# Reading the interface between a minibinder and a pyridoxamine 5'-phosphate oxidase domain

The target is a pyridoxamine 5'-phosphate oxidase N-terminal domain-containing protein from Ktedonobacteraceae: MADQHLASEKPEFEKAIRHREVPFALPDATTPDGQRILKRLRDEQTIWFTTVDEEGSPHALPVAFVWDEARGTLLTYSAPQGERDRLEHIARNPHVGLHFEMGHDADLLVMTGEASVSRDDPPSNECPAWVEKYRDYFARLGMSLARAAEAAPVSLRIRPQTLRYMRSPF

The starting design is an 80-residue minibinder: HRRSKKEALMALAEELERIFEEEDFDPEALERIRELKRTLEDADEDDEEVLEEVREILLMFVRFLGMFNPDGFESAEEVM

The two are predicted to dock like this:
């Protein structure tokens, strides 16, 4: 092994943060990492959704979502085309990025995926998983789920394709 | 010079009120923002529990704009 002079200009210790991009697989709830990933997918209120415009520039915005384990996809809702450039972006290039904010105990969780408009999903206020996740959120804002569904009627599904997960060493 | 926490939260609430009024969002949400402004007006600077509760809700409104406001992030002229 060529341990060439690791001590002089580079730290000899690796930061405890490790990151490796791997093909996406459903998280294994019997492992600590799988439990942490599932907790974020279940509990996080928003995820950053990055789409790519016709010039190749990325555009990211936070979106509400639910994780659909049975299908292995995220479900989110968007305003109609013409009010959100993301729908045009996805129609042209369905490859997208997804990442969570790094919180107090935050692991870094970054994914790539493919997004498409779904024609099989009900409005958000008629989606049981969405209602369960967001009822209290909208109640605190004084907003009805029905009016939120009217504002964002377009169902989007994102199928994760790769995942990078790194734990904070602290 | 920095704003106090109460002053910063009031400024955020005023900006949210303006946006929700101009975009004609949910009128109950606009009333909720106005209610939060009244709560801030009545709160002392050192009432950390009340200020943090208001902060949490105001930040939820900010996230709503990012998630559901079709014009809030799509119009450079309105942002600039």

The site spans target strands carrying Leu61, Pro62, Val63 and Thr76, and a stretch of helices and loops carrying Tyr137, Phe138, Leu141 and Met143. Around them lie the target's Arg84, Arg86, Arg140 and Arg147. The binder meets this surface mainly with its third helix.

Every structure and every effect on binding described here comes from computation, not experiment. Each mutant is built from the running best and compared with it, and all substitutions are in the binder.

## The third helix and its surroundings

We begin with Phe68Ile. Phe68, late in the third helix, rests against the target's Phe138 and Ala152. Is modelled binding better or worse with isoleucine?

Prediction: better. Ile68 lies against the target's Ala151 and Ala152, and its backbone hydrogen-bonds to target Gln81. The binder's Met67 gains a backbone hydrogen bond to target Arg86, although some contacts with target Tyr137 disappear. A smaller hydrophobic side chain may let this end of the helix settle more comfortably. Ile68 joins the running best.

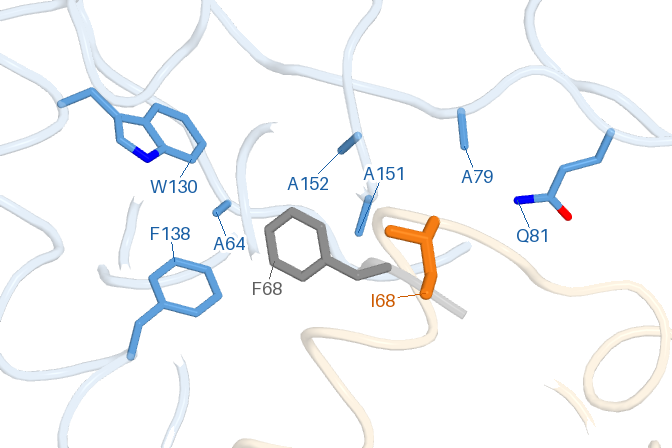
Phe68Ile near target Gln81, Phe138, Ala151 and Ala152, with the old side chain gray, the new one orange and target residues blue. Throughout, dashed lines are the polar contacts of just the one model drawn; some don't hold up in repeat predictions, and the text doesn't count them.

Now consider the same exchange earlier in the helix, Phe61Ile. The binder's Phe61 leans on the target's Leu141. Does this mutant outperform the running best in the model?

Prediction: no, it underperforms by a wide margin. Ile61 still reaches Leu141, so the contacts alone explain little. Perhaps the broad ring fills space that isoleucine cannot, and branching close to the backbone also suits a helix less well. Phe61 stays.

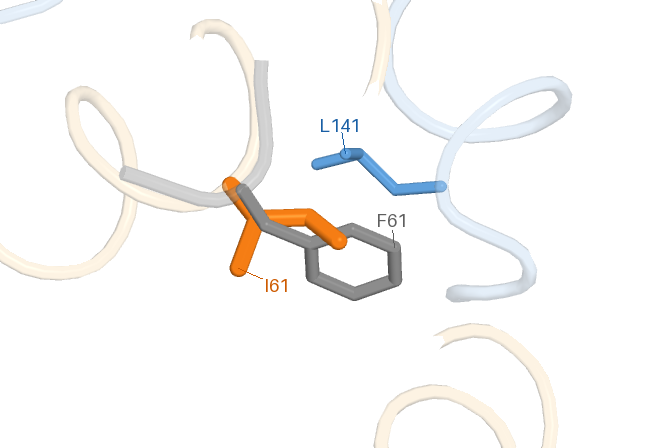
Phe61Ile beside target Leu141.

The next mutant combines Phe25Asp, Glu56Arg and Ile57Phe. Phe25, in a loop, hydrogen-bonds through its backbone to the target's Arg147. In the third helix, Glu56 forms a salt bridge with target Arg140, which Ile57 also touches. Should we expect stronger or weaker binding?

Prediction: weaker. Asp25 makes a salt bridge with Arg147 and Phe57 still meets Arg140, but Arg56 finds no lasting partner. Replacing an acid with a positive charge beside an arginine is a plausible cost, though the three substitutions cannot be judged separately. None is kept.

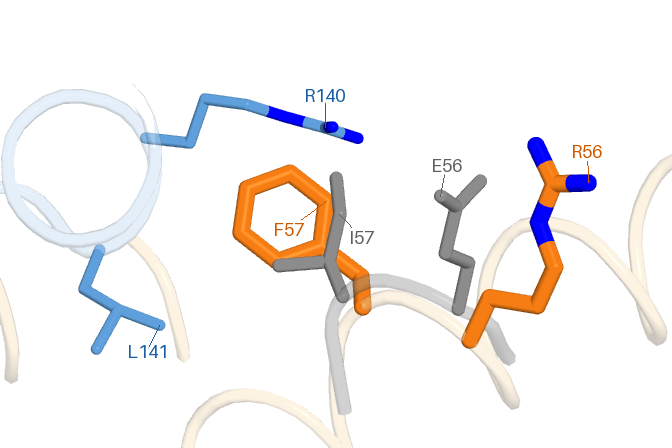
Ile57Phe and Glu56Arg near target Arg140 and Leu141.

## Facing the strands and the Arg84 loop

Take Met67Pro. Met67, in the third helix, nestles against the target's Val63, Ala64 and Trp130, while its backbone hydrogen-bonds to target Arg86 and to the backbone of target Pro62. Is computed binding better or worse?

Prediction: worse. Pro67 only grazes the target, and the hydrogen bonds made at this position are gone. Proline has no backbone NH to donate, reaches only a short way and tends to distort helices, any of which could account for the loss. Met67 remains.

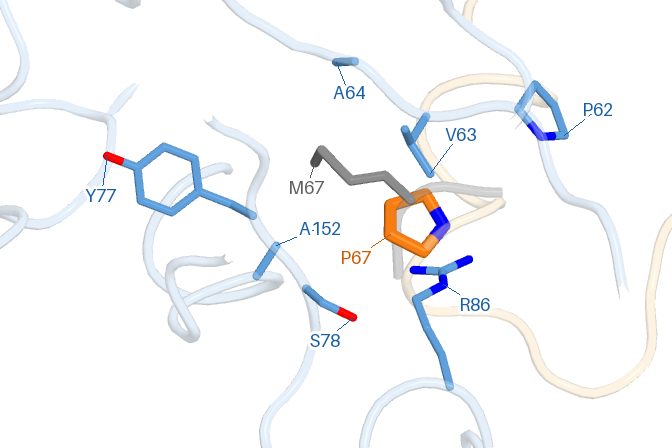
Met67Pro among target Pro62, Val63, Ala64, Tyr77 and Arg86.

What about Glu74Gln? Glu74, in the fourth helix, lies against the target's Arg84, and glutamine offers a similar shape without the charge. Does the mutant beat the running best in modelled binding?

Prediction: no, they perform alike. Gln74 just brushes the target's Glu83 and Arg84. The glutamate makes no salt bridge in the running best, which may be why its charge is hardly missed. We keep Glu74.

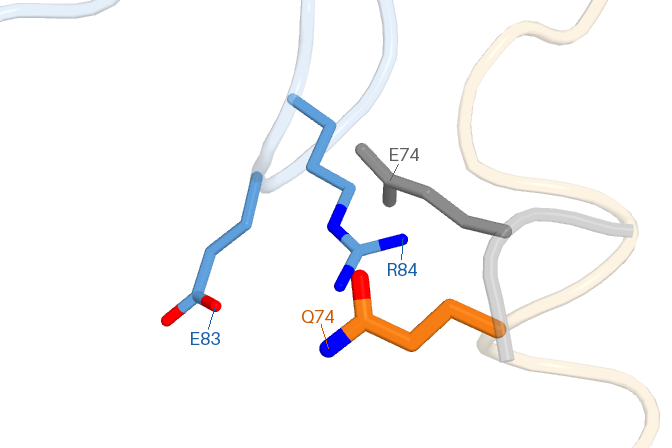
Glu74Gln beside target Glu83 and Arg84.

Return to position 67 with Met67Gln. The methionine, recall, sits against the target's Val63, Ala64 and Trp130. Which word fits the mutant's predicted binding, stronger or weaker?

Prediction: stronger. Gln67 still lies against Val63 and Ala64 and keeps the backbone bond to Arg86. It also hydrogen-bonds to target Thr76 and to the backbone of target Ala64 and Tyr77. The likely lesson is that a pocket lined with hydrophobic side chains can still offer polar partners, which glutamine's amide satisfies and methionine cannot. Gln67 is carried forward.

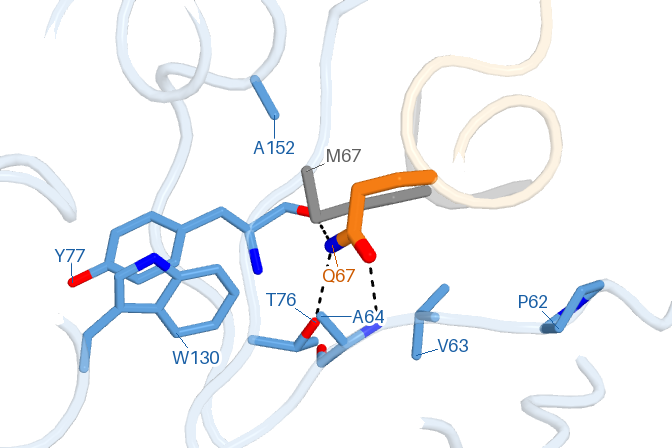
Met67Gln among target Val63, Ala64, Thr76, Tyr77 and Trp130.

## Around target Leu141 and Met143

Move to the second helix for Ala29Gln. The binder's Ala29 touches the target's Met143. Is modelled binding better or worse with the longer, polar side chain?

Prediction: much worse. Gln29 still touches Met143, but the binder's Phe25 leaves target Met143 and Ala151, and the backbone of binder Met60 loses its hydrogen bond to target Tyr137. An amide may be a poor match for this hydrophobic patch, although the contacts do not establish why the drop is so large. Ala29 stays.

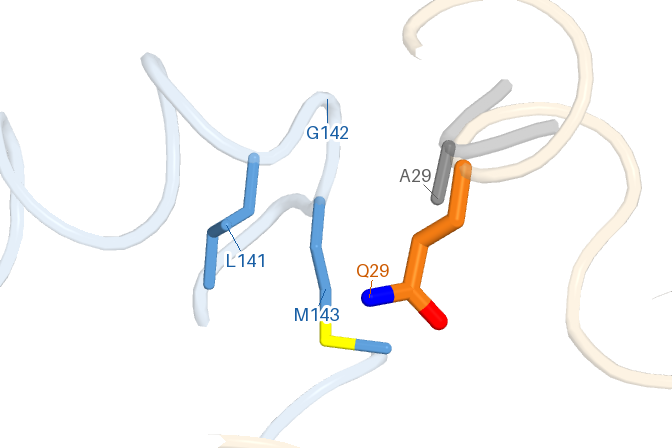
Ala29Gln near target Leu141, Gly142 and Met143.

Next comes Phe25Leu. In the running best, this loop phenylalanine rests on the target's Met143 and Ala151. Does the leucine mutant come out ahead in computed binding?

Prediction: no, the two are about level. Leu25 makes no steady contact with the target, which suggests that the ring's contacts contribute little. It also makes their loss a doubtful explanation for the previous result. Phe25 is retained.

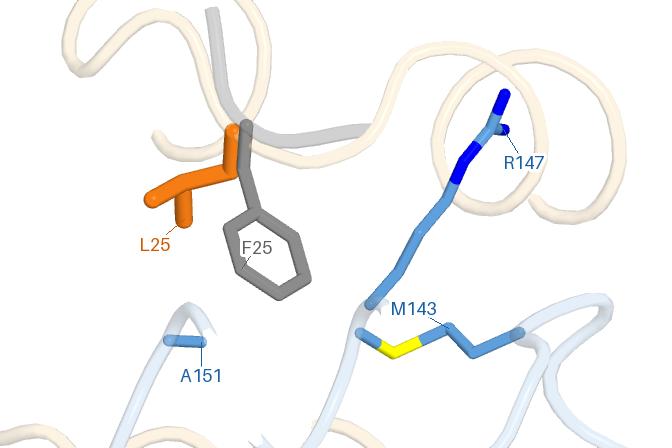
Phe25Leu near target Met143, Arg147 and Ala151.

Now try Phe61Leu, again replacing the binder ring that leans on the target's Leu141. Is the expected binding stronger or weaker?

Prediction: weaker. Leu61 keeps the contact with Leu141, while binder Phe25 and the Met60 backbone lose the same contacts as with Ala29Gln. Leucine is comfortable in helices, yet it falls short as isoleucine did, so the size or flat shape of the ring probably matters. Phe61 stays.

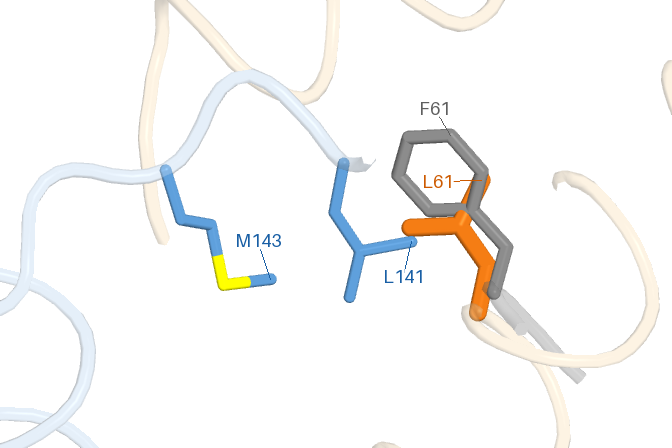
Phe61Leu beside target Leu141 and Met143.

## The flanks of the interface

Consider Arg63Lys. Arg63, on the third helix, lies against the target's Thr46. Is predicted binding better or worse with the other long, positive side chain?

Prediction: neither; it is essentially unchanged. Lys63 touches target Thr46 and Pro62, and binder Phe25 again slips off the target. Both side chains have a long hydrocarbon stem, which may be all this spot requires. Arg63 remains.

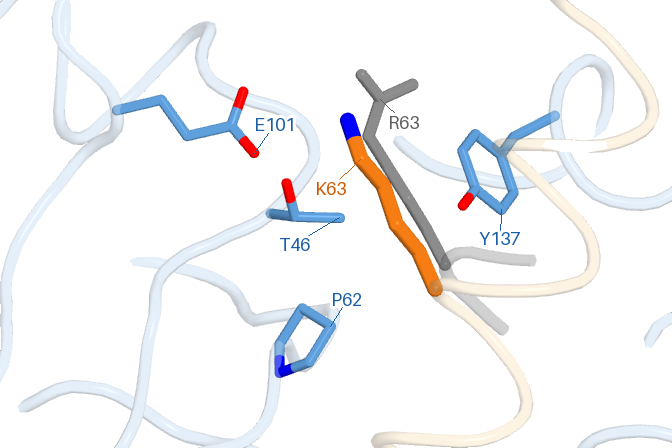
Arg63Lys near target Thr46, Pro62, Glu101 and Tyr137.

Here are three substitutions together: Glu28Gly, Ala29Gln and Asp71Glu. In the second helix, Glu28 skims the target's Gly142 and Ala29 touches target Met143. In the fourth, Asp71 makes only glancing contact with target Gln81 and Arg84. Does this mutant outperform the running best in the model?

Prediction: yes, it does. Gly28 remains marginal and Gln29 touches Met143, while Glu71 forms a salt bridge with Arg84. The binder's Pro70 now settles against target Leu61, Gln81 and Arg84. Glutamate's extra reach may help, or glycine may make room for Gln29, but neither idea is tested alone. Since Ala29Gln by itself fared badly, its neighbours or the distant substitution seem to matter. All three are carried forward.

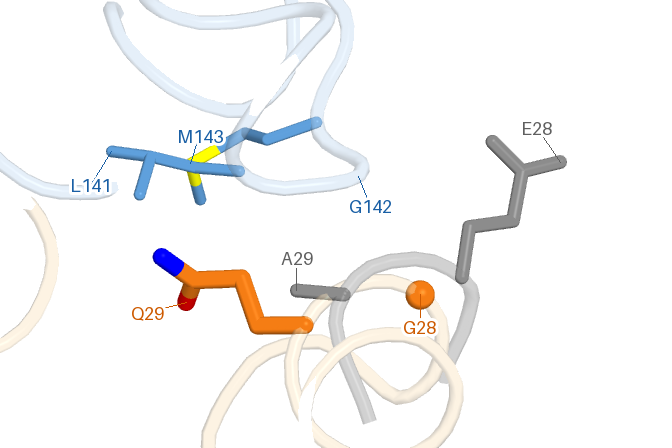
Ala29Gln and Glu28Gly near target Leu141, Gly142 and Met143.

Now take Glu74Asp. In the new running best, Glu74 forms a salt bridge with the target's Arg84. With the same charge on a shorter side chain, is modelled binding stronger or weaker?

Prediction: far weaker. Asp74 still makes the salt bridge, but binder Pro70 loses touch with target Gln81. The shorter acid may force the fourth helix to shift, and aspartate favors helices less than glutamate. Given the neutral result for glutamine in an earlier design, length may matter more than charge, though the contacts leave the size of the loss unexplained. Glu74 stays.

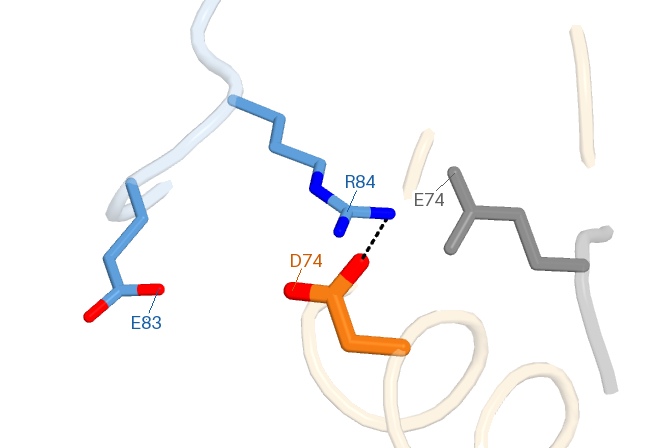
Glu74Asp beside target Glu83 and Arg84, with the old binder laid onto the new pose.

We revisit Arg63Lys in this changed setting, where Arg63 touches both Thr46 and Pro62 of the target. Is computed binding better or worse this time?

Prediction: again neither. Lys63 keeps those contacts and adds a salt bridge with target Glu101. A charge pair exposed to water often earns little, which may be the case here. We keep Arg63.

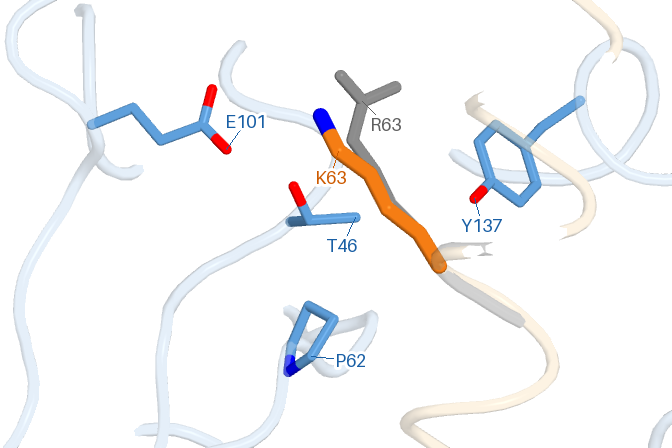
Arg63Lys with target Thr46, Pro62, Glu101 and Tyr137.

## The second and third helices

Consider Gln29Trp. Gln29, in the second helix, rests on the target's Met143. Does the tryptophan mutant surpass the running best in predicted binding?

Prediction: yes, it outperforms. Trp29 spreads across the target's Met143, Arg147, Ala148 and Ala151. Binder Phe61 now also reaches Met143, while binder Asp26 leaves it. The broad ring probably covers hydrophobic surface that glutamine leaves open. Trp29 enters the running best.

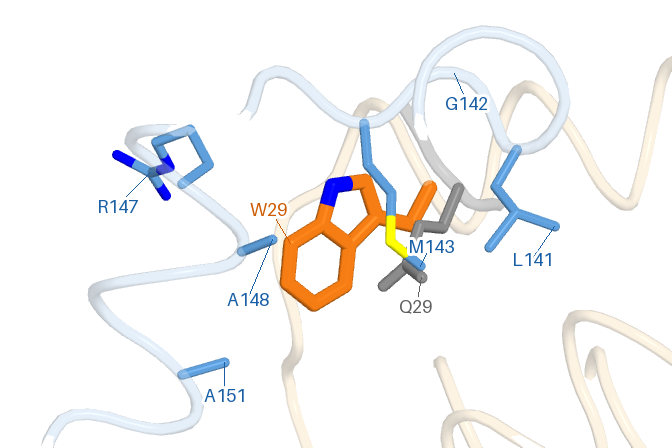
Gln29Trp near target Met143, Arg147, Ala148 and Ala151.

Now combine Glu56Tyr, Arg63Trp and Gly66Gln, all in the third helix. Glu56 has its salt bridge with target Arg140, Arg63 lies against target Thr46 and Pro62, and the Gly66 backbone hydrogen-bonds to target Arg86. Should we expect stronger or weaker binding?

Prediction: much weaker. Tyr56 touches Arg140 without a salt bridge, and Trp63 hardly meets the target. Gln66 keeps the backbone bond and reaches Pro62, but binder Gln67 loses its bond to Arg86 and binder Phe73 parts from target Trp48. Added bulk and the lost charge pair could both contribute, and we cannot single out one substitution. None is kept.

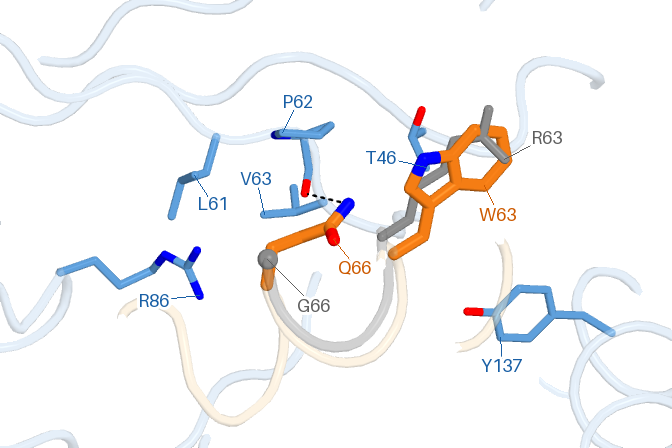
Gly66Gln and Arg63Trp near target Thr46, Pro62, Arg86 and Tyr137.

## What the target asks of a binder

The best design overall carries Glu28Gly, Ala29Trp, Met67Gln, Phe68Ile and Asp71Glu: HRRSKKEALMALAEELERIFEEEDFDPGWLERIRELKRTLEDADEDDEEVLEEVREILLMFVRFLGQINPEGFESAEEVM

It is predicted to bind far better than the starting design, and its interface is modelled with confidence.

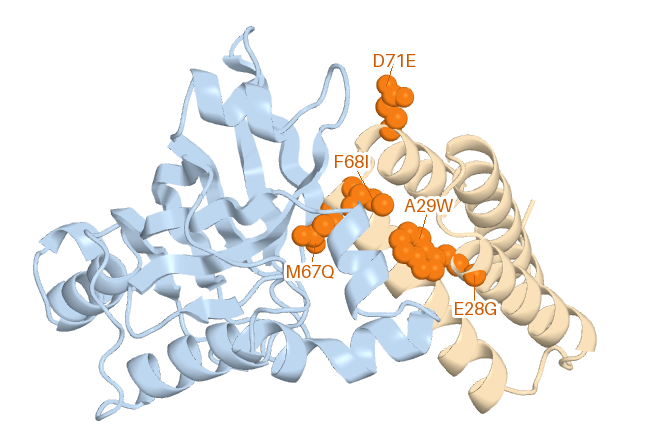
The whole final complex, with the target pale blue, the binder pale orange and side chains that differ from the start as orange spheres.

The predictions favor broad hydrophobic cover around the target's Leu141 and Met143, with tryptophan at binder position 29 and phenylalanine at 61. The binder's Met60 and Phe64 extend this cover to target Tyr137 and Phe138, and its Phe73 meets target Trp48, Leu61 and Pro62, though these three binder positions are never varied. Position 67 favors a glutamine that hydrogen-bonds to target Thr76 and the nearby backbone, and position 68 a compact isoleucine against target Ala151 and Ala152.

At the edges, the best model pairs binder Asp26, Glu56 and Glu74 with target Arg147, Arg140 and Arg84, respectively. Gly28 and Glu71 are supported only as part of a combination. There is latitude for leucine at 25 and lysine at 63.

The predictions argue against isoleucine or leucine at 61, proline at 67, aspartate at 74 and glutamine at 29 without accompanying substitutions. They also disfavor both combinations that remove Glu56 while adding bulk to the third helix.